Engineer: How does an antibody grip a surface that mixes greasy side chains with carboxylates, which are costly to strip of water? The target is a DUF3846 domain-containing protein from Bacillaceae.

Target sequence: MAKISALVLKPERDFAAKSVPSDPQGIQKFVGGSPIMTRLVDGIVVVSNESATENDPLNFTIFQRHNDHVHELGKLYGDAVFAAESDKGLTSLDKDQKQAVKEWFQFGRDRLLLNE

Starting Fv: VH: EVQLLESGGGLVQPGGSLRLSCAASGFTLKDYDMSWVRQAPGKGLEWVSSISASGGSTYYADSVKGRFTISRDNSKNTLYLQMNSLRAEDTAVYYCARLTGKSDNNKDGRGVWGQGTTVTVSS VL: QAVLTQPASLSASPGASASLTCTLRSGFSVPWNSIYWYQQKPGSPPQYLLRYNSDSDKQQGSGVPSRFSGSKDASANAGILLISGLQSEDEADYYCMIRQLNGAVFGGGTKLTVL

Here is the predicted structure of the unmutated complex.
């Protein structure tokens, strides 16, 4: 299977750059269950465990800033895999995308802030 | 027997308020994320709101955000939906449900719906 | 544009099979979403039928006959509910649903008529 350069983020851990499979079955072991994809911005997605709940470790809360207001979009539990997406499926994050992902956490490890 | 029973629906004028309740029996509500789903007359299902098992996280459809508040009282095994600033388009049957989430100690945890309670908003 | 699109109606004969589709909008990808299916008869609440992610990752609802099954067509970006051996009591509305981050999205529903 094709492998892609991704950022793996486990609860309370730092980012790890890893080569991961690009297909749902292959990513399942990196997220610990049925993979679900959440689209963020700039062609970046995050894959996580569909079955994770608040009984699993909280990784981060996703916020979006719109004008002067910050809105909670949701909470992500368990392990997270950040990747890029194209019309052919998941692709590798480039340097700018990896930097962008890290910058989304600039106000705390437990919160991912997307700007409008 | 696992059941969800909604109550509190009725006829209300636009701008009015209603509080819906959902009593759970046959299972412990505190272990589950819960949702409200509505269905306007002759229309399909629309997700309205969800609340985490502990009550620490709440989420709303854009159409109700700022007007509706989901809550739970796990000691009473009851889910609530406070509906304020009601509009005609809120007219629907409101169901409480366990829709999705972890298939943990209960193998059929994705499949419990109440019978619904009818809310009519009319001038 | 709706996130999930279902045909409004479908007719099939008793004993035949019906294939109900649930197409995801281009911003969503069927390989990356479990598809949940619900049945609703007139005057009744919806009832959970099944969840399908893959042949190794699926769940049949309690008491749901095995003639109800799920699948996916990745080339059409669609989930599929197959009902084989149609019976008159299968006449109902059928909804698909996918999970979003801490929420859900339903399709518009398909009315299945068994004639």
């Amino acid at each position: 299977m094709a492998k892609i350069s991704a950022l793996v983020l486990k609860p309370e851990r730092d980012f790890a750059a890893k080569s991961v499979p690009s297909d749902p079955q292959g990513i399942q072991k990196f997220v610990g269950g049925s993979p679900i994809m959440t689209r963020l911005v700039d062609g970046i997605v995050v894959v996580s465990n569909e079955s994770a709940t608040e009984n699993d470790p909280l990784n981060f809360t996703i916020f979006q800033r719109h004008n002067d207001h910050v809105h909670e979009l949701g909470k992500l539990y368990g392990d997270a895999v950040f990747a890029a997406e194209s019309d052919k499926g998941l692709t590798s994050l480039d340097k700018d995308q990896k930097q962008a992902v890290k910058e989304w956490f600039q106000f705390g490890r437990d919160r991912l802030l997307l700007n409008e | 027997e696992v059941q969800l029973l909604e109550s509190g629906g009725g006829l209300v004028q636009p701008g009015g308020s209603l509080r819906l309740s959902c009593a759970a029996s046959g299972f412990t509500l505190k272990d589950y994320d819960m949702s409200w789903v509505r269905q306007a007359p002759g229309k399909g299902l629309e997700w309205v709101s969800s609340i985490s098992a502990s009550g620490g996280s709440t989420y709303y459809a854009d159409s109700v955000k700022g007007r509706f508040t989901i809550s739970r009282d796990n000691s009473k095994n009851t889910l609530y939906l406070q509906m304020n600033s009601l509009r005609a388009e809120d007219t629907a049957v409101y169901y409480c449900a366990r829709l999705t989430g972890k298939s943990d100690n209960n193998k059929d945890g994705r499949g419990v719906w109440g019978q619904g309670t009818t809310v009519t908003v009319s001038s | 544009q709706a996130v999930l699109t279902q045909p409004a109606s479908l007719s099939a004969s008793p004993g035949a099979s019906a294939s109900l589709t649930c197409t995801l909008r281009s911003g969503f990808s069927v390989p990356w979403n479990s598809i949940y299916w619900y049945q609703q008869k007139p005057g009744s609440p919806p009832q959970y039928l099944l969840r399908y992610n893959s042949d190794s990752d699926k769940q049949q609802g309690s008491g749901v006959p095995s003639r109800f099954s799920g699948s996916k067509d990745a080339s059409a970006n669609a989930g599929i509910l197959l009902i084989s051996g149609l019976q008159s009591e299968d006449e109902a509305d059928y909804y698909c649903m996918i999970r979003q981050l801490n929420g859900a999205v339903f399709g518009g529903g398909t009315k299945l008529t068994v004639l």

Analyst: Every structure and outcome here is a computed prediction, not a laboratory measurement. H: and L: mark the binder's heavy and light chains, target residues have no prefix, and numbering is sequential along each chain. Each mutant is compared with its parent, the best design so far.

Engineer: Might L:Y36L with L:L101Y and L:N102H be expected to bind more poorly?

Analyst: Yes, far poorer binding is expected. L:Y36 hydrogen-bonds to E50 and rests against it, while leucine does neither. The H:K102 salt bridge to D56 also goes. L:Y101 and L:H102 reach the backbones of R39 and K75, apparently without compensating.

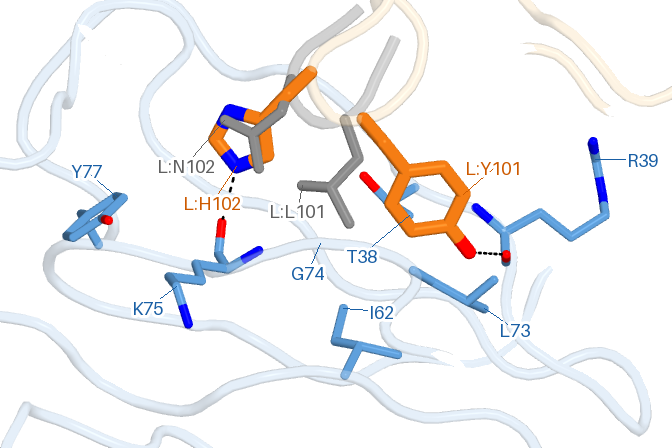
L:L101Y and L:N102H near T38, R39, I62 and L73 to K75, with old side chains gray, new ones orange and target residues blue. These views use one predicted model apiece and draw its polar contacts as dashes; only those that persist from model to model count as bonds in the text.

Engineer: Is the H:K102E, L:S29N, L:S34L mutant worse at binding than the parent?

Analyst: Yes, it is predicted to be worse. H:E102 gives up the D56 salt bridge, and L:L34 replaces a hydrogen bond to E50 with nonpolar contact, probably a poor trade beside a carboxylate. New links from L:N29 to E85 and L:R99 to E50 do not rescue it.

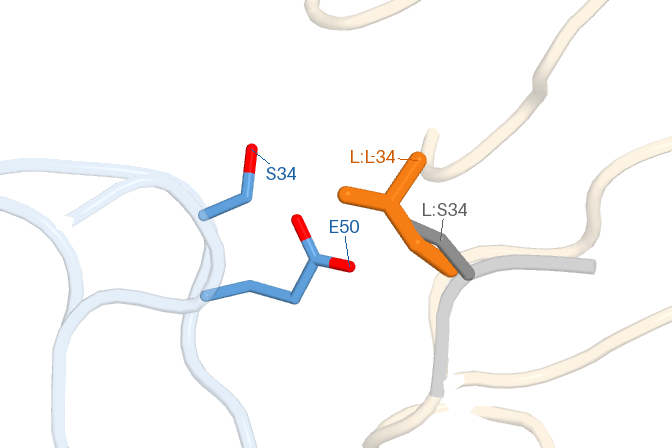
L:S34L beside target S34 and E50.

Engineer: How does H:G101P with L:P31A fare against the parent?

Analyst: About equally, as modelled. Neither residue at H:101 holds the target, and alanine at L:31 grazes P24 as proline does. The H:K102 bridge to D56 disappears here too, suggesting it contributes little.

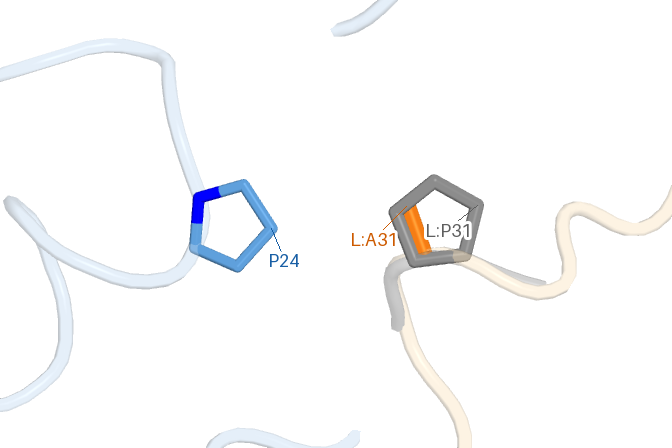
L:P31A beside P24.

Engineer: Should L:S26D, L:N33V and L:Y36S go into affinity maturation?

Analyst: No, together they undermine predicted binding. L:26 stays off the target and L:33 remains marginal. The likeliest cost is at L:36, where serine keeps a hydroxyl but seems too short to reach E50.

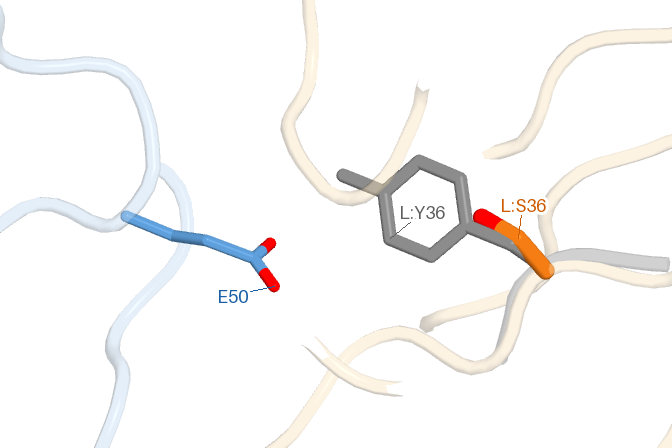
L:Y36S shown with E50.

Engineer: Do L:G27Y, L:W32V and L:S34L make it bind better?

Analyst: No, it is predicted to bind far worse, with no reliable placement on the target. In the parent, L:W32 nestles among P24, I27, P35, M37, V47 and L90, while the L:G27 backbone bonds to R39 and L:S34 to E50. Valine may underfill that hydrophobic pocket, though any of these mutations could contribute.

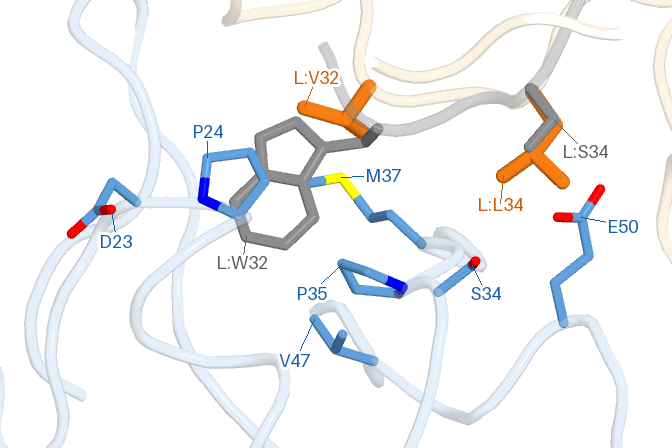
L:W32V and L:S34L laid onto the parent's pose, near P24, P35, M37 and E50.

Engineer: How would L:S34N with L:N53Q change the interaction?

Analyst: It is expected to strengthen it, and both mutations enter the parent. L:N34 keeps the E50 hydrogen bond and adds one to target S34, plausibly because an amide can span separate polar partners. L:Q53 only skims the surface. Elsewhere, L:D57 gains a bond to Q28 and L:N102 to the L73 backbone, so the credit cannot be assigned precisely.

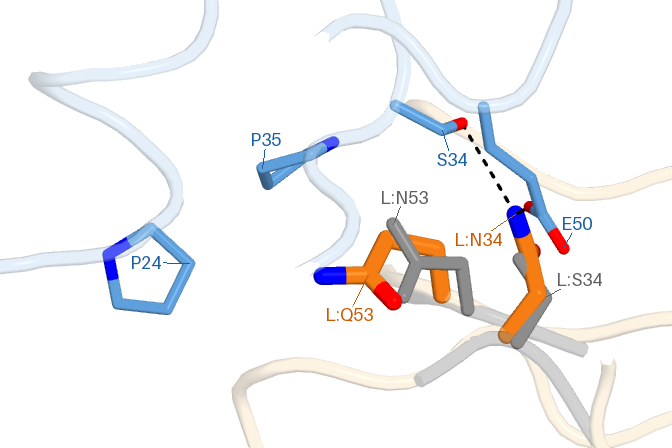
L:S34N and L:N53Q near target P24, S34, P35 and E50.

Engineer: Might H:S54G with L:N102D bind more poorly?

Analyst: Yes, poorer binding is expected. Glycine removes the hydroxyl that bonds to E54, although neighbouring backbone groups step in. L:D102 loses the L73 backbone bond, perhaps because aspartate lacks asparagine's donor. H:Y59 also loses its bond to E72.

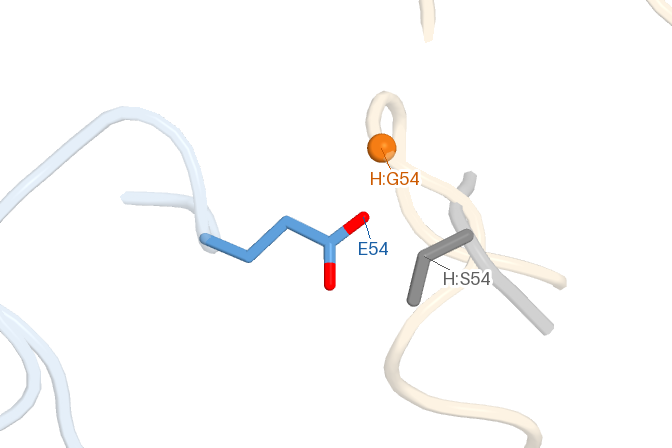
H:S54G beside E54.

Engineer: Is the H:G56Y, H:Y59N, L:N34K mutant worse than the parent?

Analyst: Yes, far worse in the prediction. L:K34 forms a salt bridge with E50 but drops target S34. H:N59 loses tyrosine's bonds to E72 and K75, and H:Y56 hardly reaches the target. The binder also shifts, breaking bonds from H:S52 and H:S54 to E54. The new charge pair seems a poor substitute for that network.

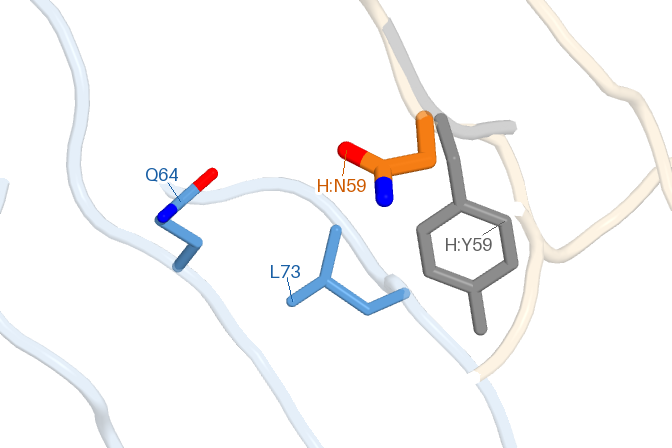
H:Y59N near Q64 and L73, with the parent laid onto the new pose.

Engineer: Briefly, how does L:D57L fare?

Analyst: Its computed binding is worse. Aspartate hydrogen-bonds to target Q28 and S34, whereas leucine merely lies against them. As a lone mutation, it is good evidence that this spot prefers a polar partner.

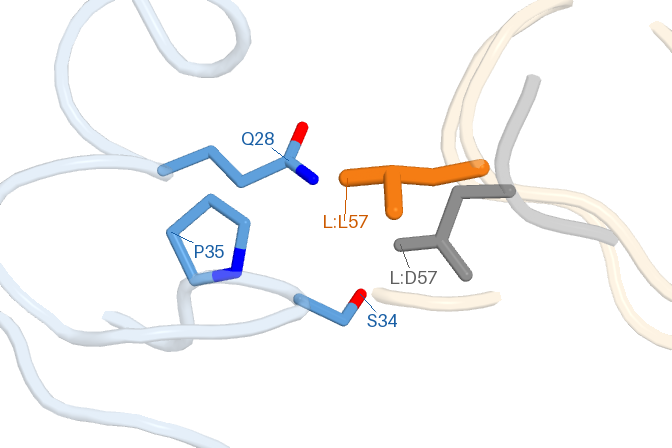
L:D57L near target Q28, S34 and P35.

Engineer: Should L:W32F with L:L101G be carried forward?

Analyst: No, predicted binding falls sharply. Phenylalanine retains most of the pocket contacts and adds a backbone bond to M37. Glycine, however, abandons G74, and H:Y59 loses its E72 bond and G74 packing. A looser CDR-L3 may be responsible, but the pair does not isolate it.

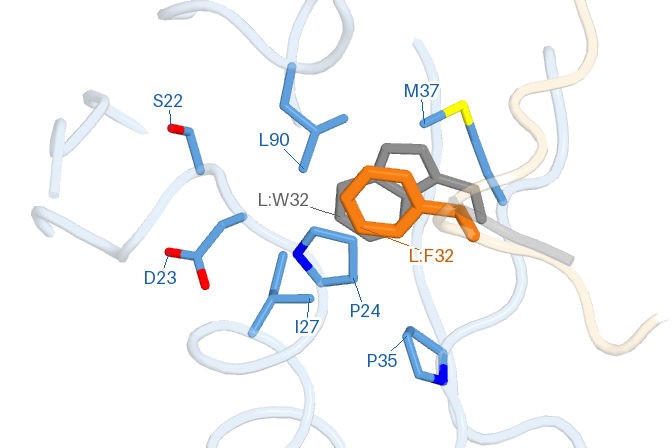
L:W32F among P24, I27, P35, M37 and L90.

Engineer: Do H:A53Y, L:P31T and L:W32K improve binding?

Analyst: No, binding is expected to be far worse, and no dependable pose emerges. H:A53 and L:P31 are peripheral in the parent, so suspicion falls on lysine, which would bring a charge into tryptophan's greasy pocket.

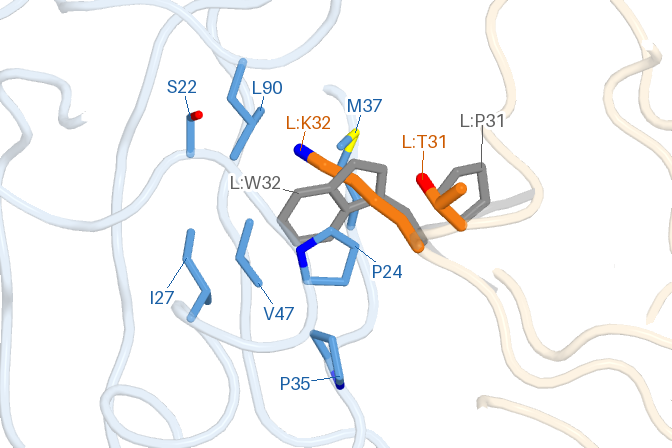
L:W32K and L:P31T laid onto the parent's pose, near P24, I27, M37 and L90.

Engineer: How would L:N34S with L:L101H change the interaction?

Analyst: It would greatly weaken it, by prediction. Serine keeps the E50 bond but gives up packing there and the bond to target S34. Histidine touches G74 as leucine does, though it is more polar. These modest contact changes do not fully explain so large a drop.

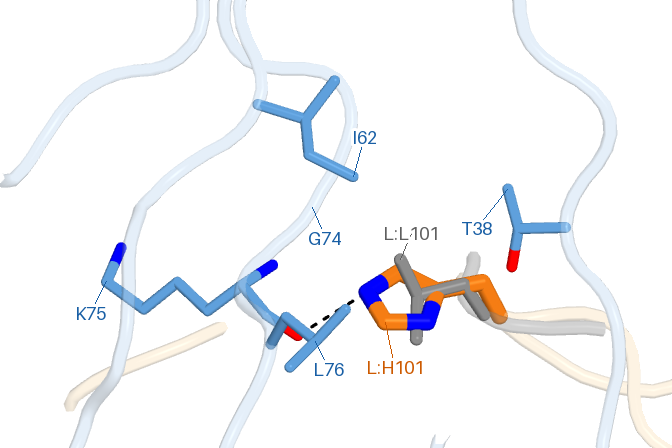
L:L101H near T38, I62, G74 and L76.

Engineer: Might H:A53S bind more poorly?

Analyst: No, similar binding is expected, so the parent stays. Serine adds a hydrogen bond to E54, which alanine only brushes. That bond may simply replace one to water.

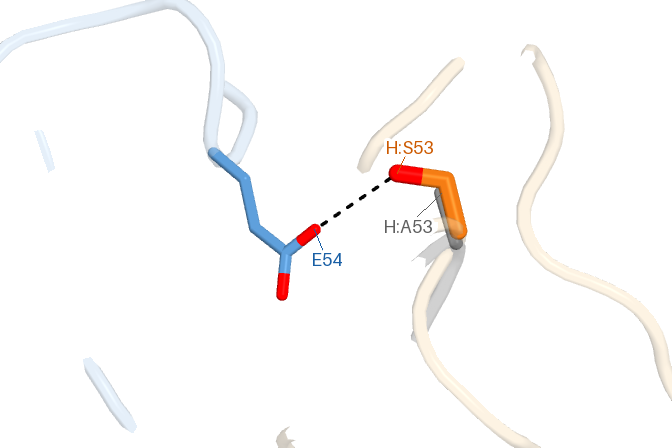
H:A53S beside E54.

Engineer: Is the H:A53I, L:W32F, L:I35V mutant worse than the parent?

Analyst: No, it is predicted to be better and becomes the parent. H:I53 leans on T53 and bonds to E54 through its backbone. L:F32 contacts less of the pocket than tryptophan, and L:35 stays off the target. L:Q53 now meets P35 and L:L101 moves from G74 to T38, while L:G27 loses R39. No mutation earns sole credit, but phenylalanine is evidently tolerated, pointing to L:L101G in the earlier drop.

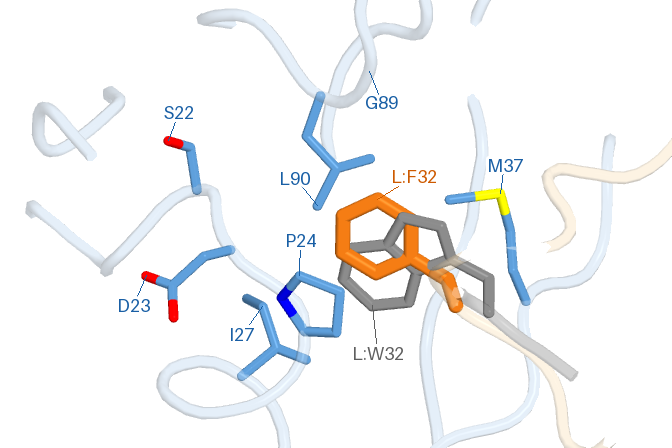
L:W32F near D23, P24, M37 and L90.

Engineer: How does L:N33F fare?

Analyst: Its modelled binding is better, so it joins the parent. Asparagine hovers at the edge of this strand, whereas phenylalanine settles against I36 and M37. Nearby, L:F28 gains contact with R39, L:P31 with P24 and L:F32 with P35. The ring probably covers nonpolar surface beyond the earlier valine's reach and helps seat the loop.

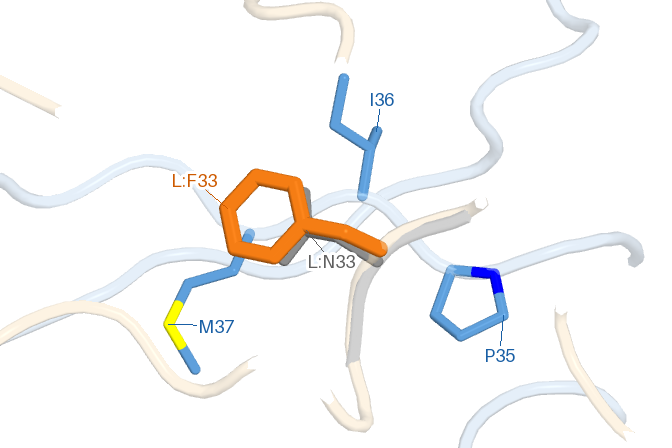
L:N33F beside P35, I36 and M37.

Engineer: Should H:S54D, L:S29E and L:F32Y go into affinity maturation?

Analyst: No, they are predicted to weaken binding severely. H:D54 replaces a hydroxyl bond to E54 with a nearby negative charge, which likely repels it. L:Y32 bonds to the S22 backbone but loses D23 and P35, while L:E29 keeps M37 and adds G89. The L:N102 bond to L73 also goes.

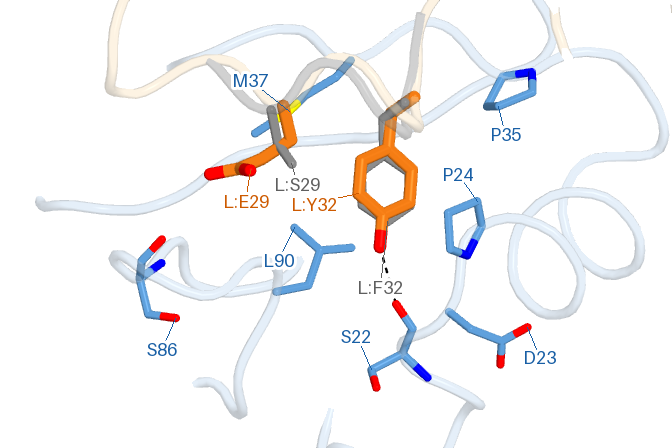
L:F32Y and L:S29E near S22, P24, M37 and L90.

Engineer: Which design is best overall?

Analyst: The one carrying H:A53I, L:W32F, L:N33F, L:S34N, L:I35V and L:N53Q. Its interface is confidently modelled, and its predicted binding is far better than the starting design's.

Final sequence: VH: EVQLLESGGGLVQPGGSLRLSCAASGFTLKDYDMSWVRQAPGKGLEWVSSISISGGSTYYADSVKGRFTISRDNSKNTLYLQMNSLRAEDTAVYYCARLTGKSDNNKDGRGVWGQGTTVTVSS VL: QAVLTQPASLSASPGASASLTCTLRSGFSVPFFNVYWYQQKPGSPPQYLLRYQSDSDKQQGSGVPSRFSGSKDASANAGILLISGLQSEDEADYYCMIRQLNGAVFGGGTKLTVL

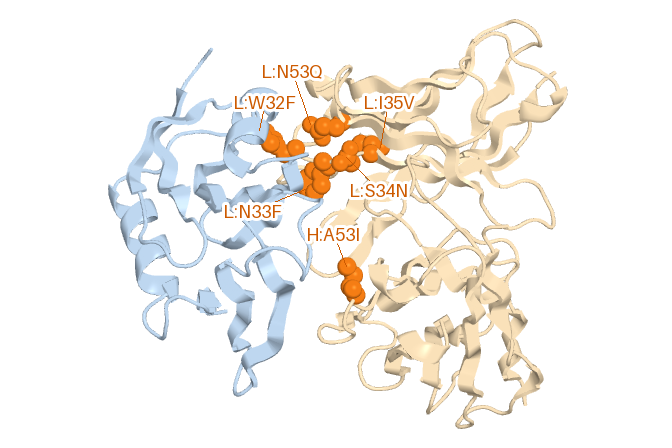
The final complex, with the target pale blue, the binder pale orange and side chains that differ from the start as orange spheres.

Engineer: What does this target want from a binder?

Analyst: The predictions favor an aromatic CDR-L1, with phenylalanine or tryptophan at L:32 among P24, M37 and L90, and phenylalanine at L:33 over I36 and M37. Leucine at L:101 and isoleucine at H:53 add packing, though neither is tested alone.

The acidic patches favor hydrogen-bond donors: L:N34, L:Y36 and L:R99 at E50, H:S52 and H:S54 at E54, and H:Y59 at E72. L:D57 suits target Q28 and S34, and L:N102 suits the L73 backbone.

The predictions disfavor leucine at L:57. Less certainly, since the mutations come in groups, they also disfavor a small or charged residue at L:32, an acid facing E54, and shortening the tyrosines that reach E50 and E72.